# Editing a minibinder against a CS domain-containing protein

The target is a CS domain-containing protein from Euteleostomi.

Target sequence: MPKIVRPENCQPAKTVWFDRKKYVTVNFLVQKPTNVQVDIQETKIILSCKDDDDNNIYNEIEFYDRVQKNDSREKVYDRTINVLIRKIKENVAWPRLNKGTDKPAWLSVDFDNWRDWEHEEEDGQAEFEQYMDMLSEMKQKGEPPSMDDLEFDSD

Starting binder sequence: GPGERVYTEEDILRRLRAMLRIGYPVQDFRDFYEHALERRKGISAERTREIFEYYIALAVRQQQ

Structure prediction before any mutation:
Amino acid sequence: MPKIVRPENCQPAKTVWFDRKKYVTVNFLVQKPTNVQVDIQETKIILSCKDDDDNNIYNEIEFYDRVQKNDSREKVYDRTINVLIRKIKENVAWPRLNKGTDKPAWLSVDFDNWRDWEHEEEDGQAEFEQYMDMLSEMKQKGEPPSMDDLEFDSD
Amino acid sequence: GPGERVYTEEDILRRLRAMLRIGYPVQDFRDFYEHALERRKGISAERTREIFEYYIALAVRQQQ
């Protein structure tokens, strides 16, 4: 994979995140992104792309804890770049996405999707809801219905 | 669903207590205040502010 180079004139995308037992979800809020490069490493993620206004978008986030880069993926949608990241330590709620104590101003929690999954009642229920979140994520990130929506909703 | 979550007083309290337990930074509490204020149900803006002021003060002390 080619090394991602920070553009001379760039800005970060607003980014929202939440975690679950096995995965962390990160959404870079970019309108109609093009030239998207996402590098998911064991300790950090780098995004480089262009938005609808031809701005150079660049984000770099060092993770709170290590991740399984080989079991992680990104998907590009019209209004977001969705990243699903596999935790190495599954059962540990992350108090923040970033390693440092200074949270970037452009990074916030996705409160609509946040849950206190550690205190959900039964073990099987938490795993079921993680599965349902993955399915919902595939359906909701593309906005209005399209031919792509038909391909994943039969699971 | 794709709809925005709506927060009762109970929802707010449960979330704030969880955030304290987990150890979220103070700024996330302030972000949650702005988010919840616009999406509150059955609770006044004044009561919402009072609850958040109490929990933000606790979060600040926890980080000292």

Nothing here was measured: every structure and every effect on binding is a prediction.

## Binder helix 1 and its neighbors

The first mutant of the binder was E4D/R21A. E4 had no lasting target contact, whereas R21, in helix 1, formed salt bridges with target D116 and E118 and hydrogen-bonded and packed against H119. The mutant ranked far lower than the starting design, which remained the template for further edits. Neither new residue engaged the target. The lost contacts may have contributed, though this pair could not prove them essential.

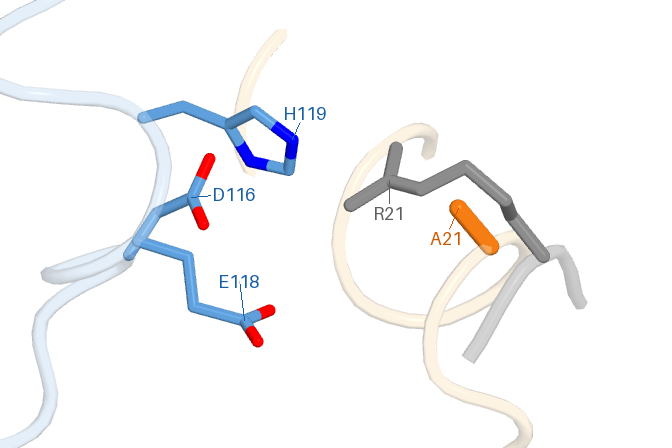
R21A beside target D116, E118 and H119, with the old side chain gray, the new one orange and target residues blue. Only one of the repeated predictions is pictured each time, with dashes for its possible hydrogen bonds; the discussion ignores those that don't recur across predictions.

E4H/G23W changed the same free loop position and a glycine that grazed target P95. This pair was expected to reduce affinity. H4 only brushed target D112, W23 still only grazed P95, and binder Y24 lost its packing on target W17. The bulky tryptophan may have disturbed a loop suited to glycine's flexibility.

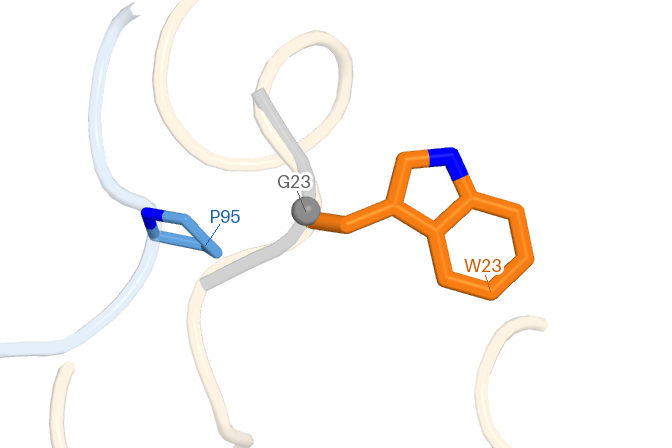
G23W beside target P95.

In D11V/D31E, D11 lay away from the contacts, while D31, in helix 2, formed a salt bridge with target K103 and packed on F111. The mutant ranked higher and became the template. E31 kept both contacts and added a hydrogen bond to target S108, while V11 stayed unengaged. Binder Y7 gained a hydrogen bond to target D112, and binder D28 left target V109. Glutamate's longer reach plausibly helped, although its effect was not separated from that of V11.

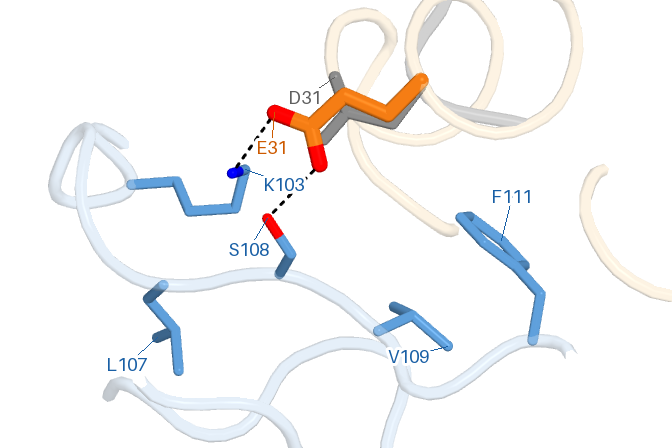
D31E with target K103, L107, S108, V109 and F111, the old binder laid onto the new pose.

A18M/R47I replaced a helix 1 alanine packed on target W114 and D116, and a helix 3 arginine without stable contacts. Affinity was expected to fall. M18 touched the same two residues, I47 touched none, and the binder shifted, suggesting little room for a longer side chain at position 18.

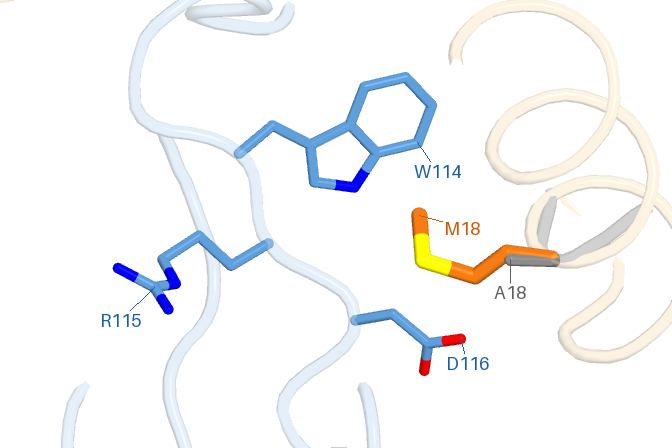
A18M with target W114, R115 and D116, the old binder laid onto the new pose.

R17G/A18E changed that alanine again, along with its noncontacting neighbor. It ranked far below the template. E18 still packed on target W114 and D116, but brought its negative charge close to D116, and the pose moved. Repulsion was a likely cost, and G17, which made no contact, may have weakened the helix.

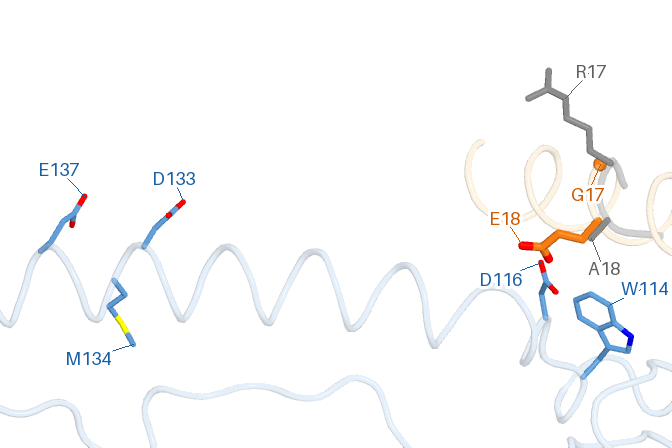
R17G/A18E with target W114, D116, D133, M134 and E137.

M19L/R21H edited a methionine resting on target F111 and the arginine paired with target D116 and E118. The ranking was essentially unchanged, so the template stayed. L19 packed on target W114 instead, H21 held no contact, and binder D28 regained target V109. The R21 salt bridges were apparently dispensable here, so their loss alone could not readily explain E4D/R21A.

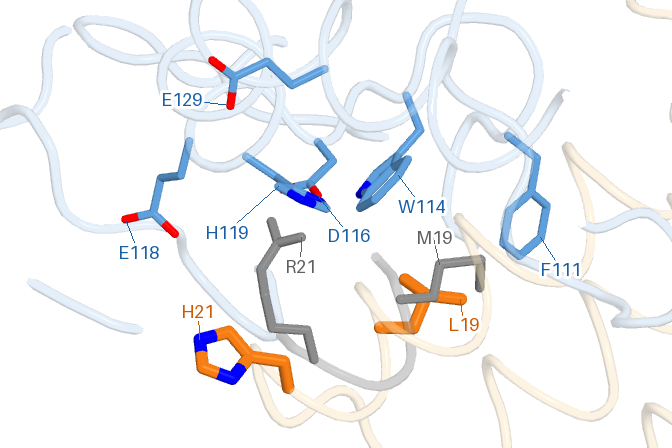
M19L/R21H with target F111, W114, D116, E118, H119 and E129.

## Around target K103, F111 and W114

D28N/E31Y altered both helix 2 acids that formed salt bridges with target K103, of which E31 also touched S108 and F111. The pair was expected to reduce affinity sharply. No reliable pose emerged, so new contacts could not be assigned. Removing both negative partners of the lysine was one plausible cause, and tyrosine's bulk another.

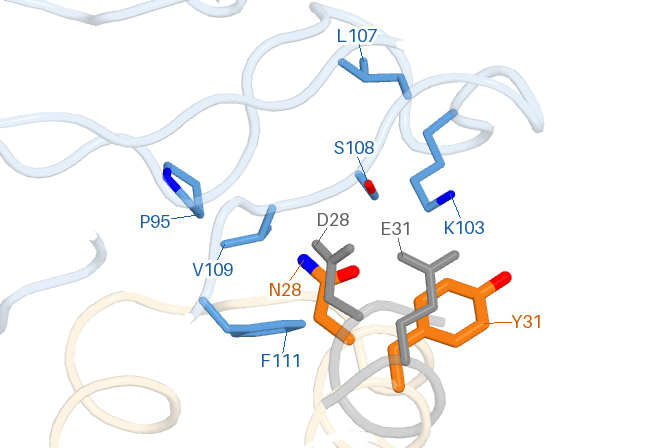
D28N/E31Y with target P95, K103, L107, S108, V109 and F111.

Next came R15M/P25S. R15, in helix 1, hydrogen-bonded to the backbone of target F111 and packed on W114, while P25, in a loop, skimmed target P95 and R96. This mutant was expected to enhance affinity and became the template, carrying D11V/D31E with it. M15 packed on both F111 and W114, and S25 made no lasting contact. In the shifted pose, binder R5 picked up a hydrogen bond to the F111 backbone, and E31 lost its bond to target S108. A flexible, nonpolar side chain probably suited the two aromatic rings, though P25S may also have contributed.

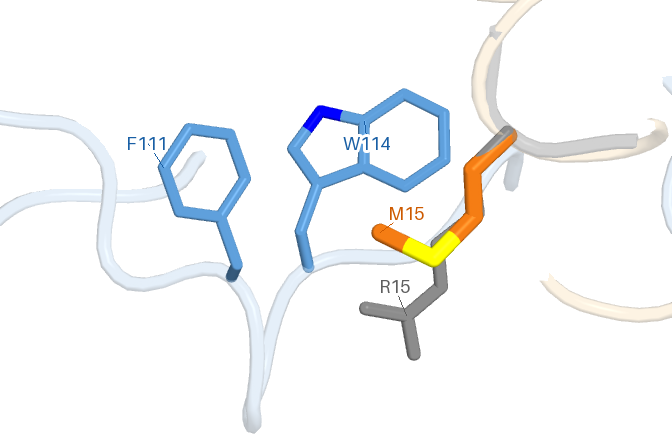
R15M with target F111 and W114, the old binder laid onto the new pose.

I22L/F32R replaced I22, which packed on target A93 and P95, and F32, which packed on target F111. The mutant ranked much lower. Both new residues lay against target W114 in an altered pose, binder Y7 lost its hydrogen bonds to target F111 and D112, and M15 left F111. Exchanging an aromatic ring for a charge probably disrupted the nonpolar cluster around F111.

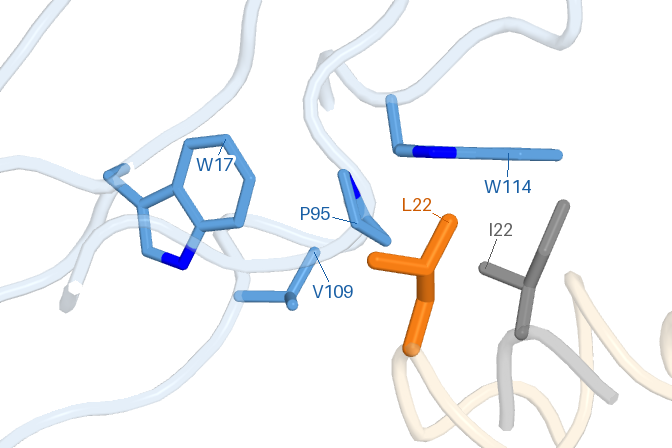
I22L with target W17, P95, V109 and W114, the old binder laid onto the new pose.

A18Q/M19F enlarged the residues facing target W114 and D116 (A18) and F111 (M19). A large reduction in affinity was expected. The complex could not be modelled with confidence, leaving crowding along helix 1 as only a tentative explanation.

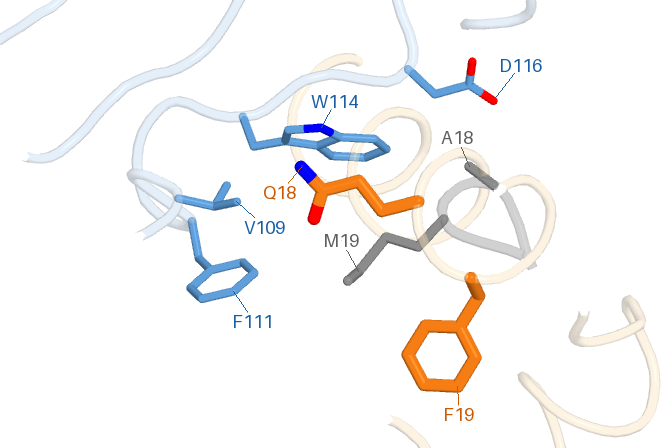
A18Q/M19F with target V109, F111, W114 and D116, the mutant laid onto the earlier design's pose.

## The binder's periphery and helix 2

G1K/R39K changed the unengaged N-terminal residue and a helix 2 arginine that lightly touched target D112. It ranked level with the template and was not kept. The pose shifted and K39 formed a salt bridge with D112, while K1 stayed free. An exposed ion pair may add little, since water competes for both charges.

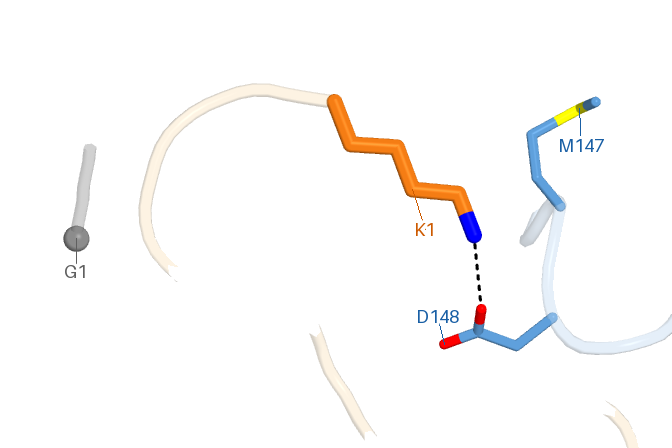
G1K with target M147 and D148, the old binder laid onto the new pose.

T48V/V60A involved two helix 3 residues that had no persistent target contact. Expected affinity hardly changed, and the template stood. The replacements made no contacts either, consistent with this helix lying outside the interface.

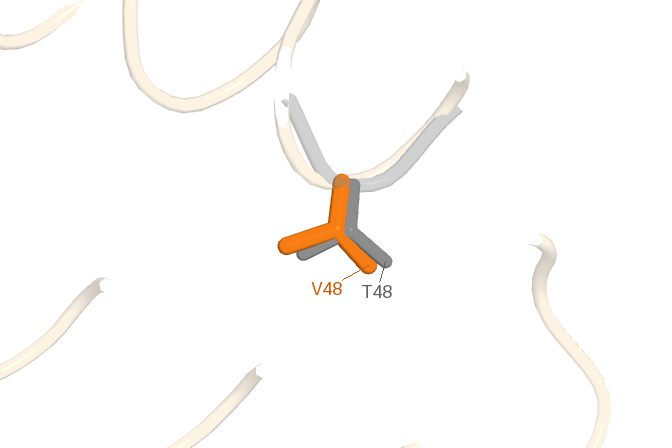
T48V, with no target residue close enough to be drawn.

In D28E/F32H, the template's D28 only brushed target P95, K103, V109 and F111, while F32 packed on F111. The ranking dropped steeply. Neither new residue held on to the target and the binder moved. Its Y7 lost the hydrogen bond to target D112, and its Y24 lost contact with target W17 and the W94 backbone. As with F32R, a more polar residue seemed a poor partner for F111, but neither mutant tested position 32 alone.

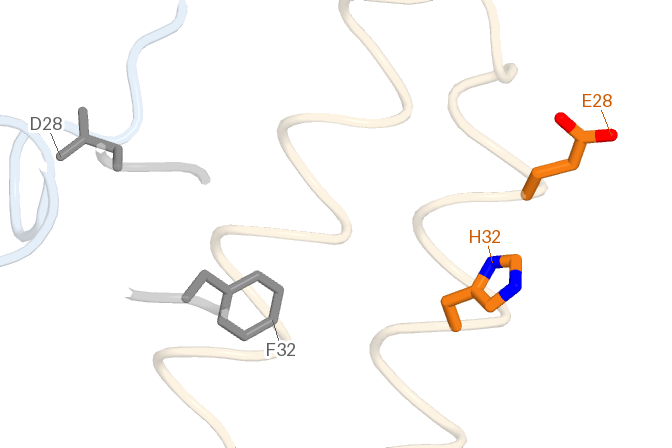
D28E/F32H, the old binder laid onto the new pose, with no target residue close enough to be drawn.

## The binder's loops and the target surface around W114

P2N/R5H edited the N-terminal loop. P2 was free, whereas R5 hydrogen-bonded to the backbone of target F111 and W114, packed on D112 and lay near the like-charged R115. The mutant ranked alongside the template without replacing it. In a shifted pose, H5 retained the D112 packing and the W114 bond, and N2 grazed target N113 and R115. Relief from repulsion may have offset the lost F111 bond.

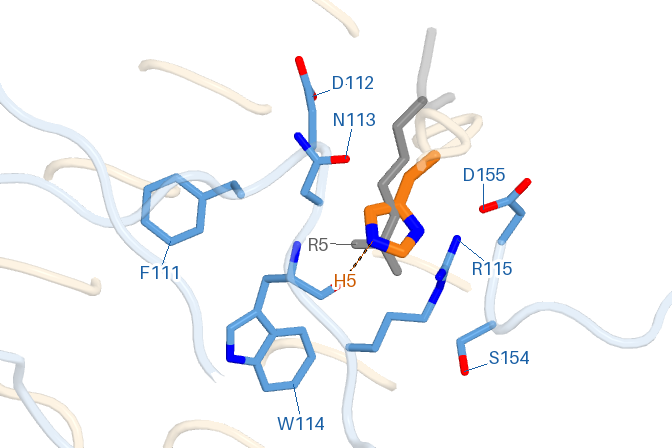
R5H with target F111, D112, N113, W114, R115, S154 and D155.

I22R/Y24M replaced the isoleucine on target A93 and P95 and a loop tyrosine that packed on target W17, P95, V109 and W114 and hydrogen-bonded to W114 and the W94 backbone. No appreciable change in affinity was expected, and the template was retained. R22 formed a salt bridge with target D19, packed on A93, W94, P95 and W114, and bonded to the backbone of W94 and R115. M24 kept only the packing on P95, V109 and W114. As the pose shifted, binder M19 gained target W114 and E31 regained S108, while M15 left W114 and R21 left E118. Arginine's new contacts may have compensated for the missing tyrosine.

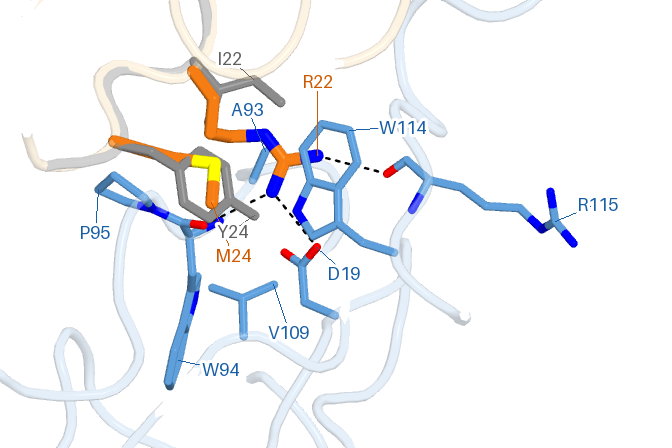
I22R/Y24M with target D19, A93, W94, P95, V109, W114 and R115, the old binder laid onto the new pose.

R5E/E31N changed the arginine bonded to the backbone of target F111 and W114, and the glutamate that paired with target K103 and packed on F111. It ranked far lower. The binder shifted, leaving E5 only packed on target D112 and N31 only on F111, although binder D28 took up a salt bridge with K103. Glutamate cannot donate hydrogen bonds as arginine does, and that loss probably compounded the loss of charge at position 31.

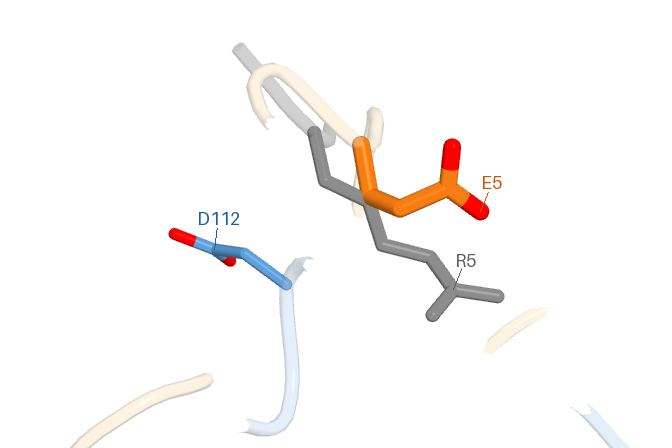
R5E with target D112, the old binder laid onto the new pose.

A18K/Y24I replaced the alanine against target W114 and D116 and the tyrosine spanning target W17, W94, P95, V109 and W114. This combination was expected to reduce affinity greatly. K18 kept its packing and added a salt bridge with D116 and a hydrogen bond to the target R115 backbone, but I24 reached only P95. Binder M19 gained target W114, and D28 paired with target K103. These additions apparently could not make up for the lost tyrosine contacts, and lysine's size may itself have been a cost.

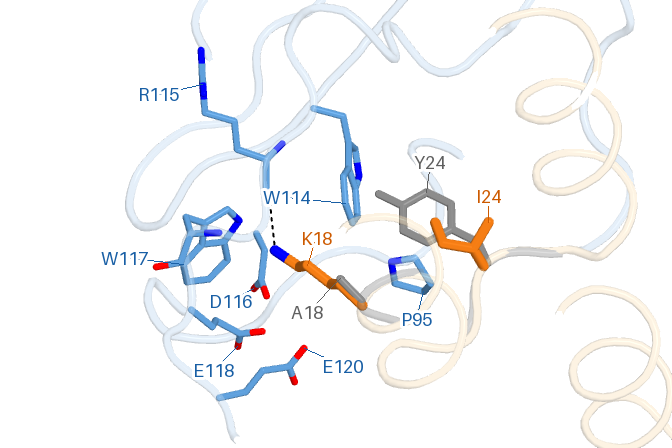
A18K/Y24I with target P95, W114, R115, D116, W117, E118 and E120.

R5E/M15R again removed the backbone-binding R5, and reverted the methionine packed on target F111 and W114. It ranked lower than the template. The pose moved, E5 merely skimmed target D112, and binder Y7 lost its hydrogen bond to D112. R15 packed on W114 and bonded to the backbone of both F111 and W114, perhaps partly standing in for R5.

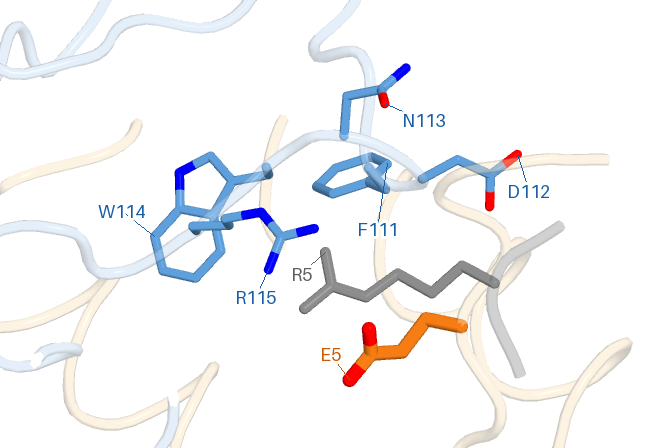
R5E with target F111, D112, N113, W114 and R115.

## What the predictions favor

The best design carried D11V/R15M/P25S/D31E. It ranked far higher than the starting binder, and its interface was modelled with confidence.

Final binder sequence: GPGERVYTEEVILRMLRAMLRIGYSVQDFREFYEHALERRKGISAERTREIFEYYIALAVRQQQ

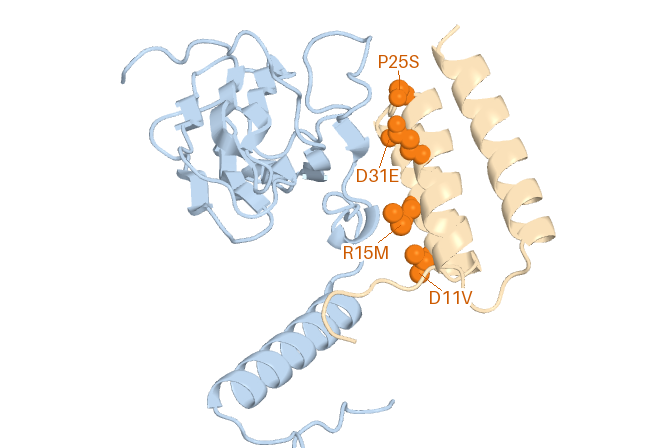
The final complex, with the target pale blue, the binder pale orange and side chains that differ from the start shown as orange spheres.

Because edits came in pairs, each preference is an inference. The predictions favor nonpolar cover for target F111 and W114, supplied by binder M15, M19 and F32, with leucine tolerated at position 19. Position 18 appears to need a small residue, since every mutant that enlarged it ranked lower. Binder I22 and Y24 cover the surface around target P95, and replacing the tyrosine was tolerated only as methionine alongside R22.

Around this core, the predictions favor hydrogen-bond donors toward the target backbone at binder positions 5 and 7, and glutamate at position 31 facing target K103. Binder H35 adds contacts with target F111 and D112 but was never varied, and R21 pairs with target D116 and E118 but was replaceable in one mutant. The predictions argue against an acid at binder position 5 or 18, a polar residue at 32 and a neutral one at 31, and against trading aromatic packing for an extra salt bridge.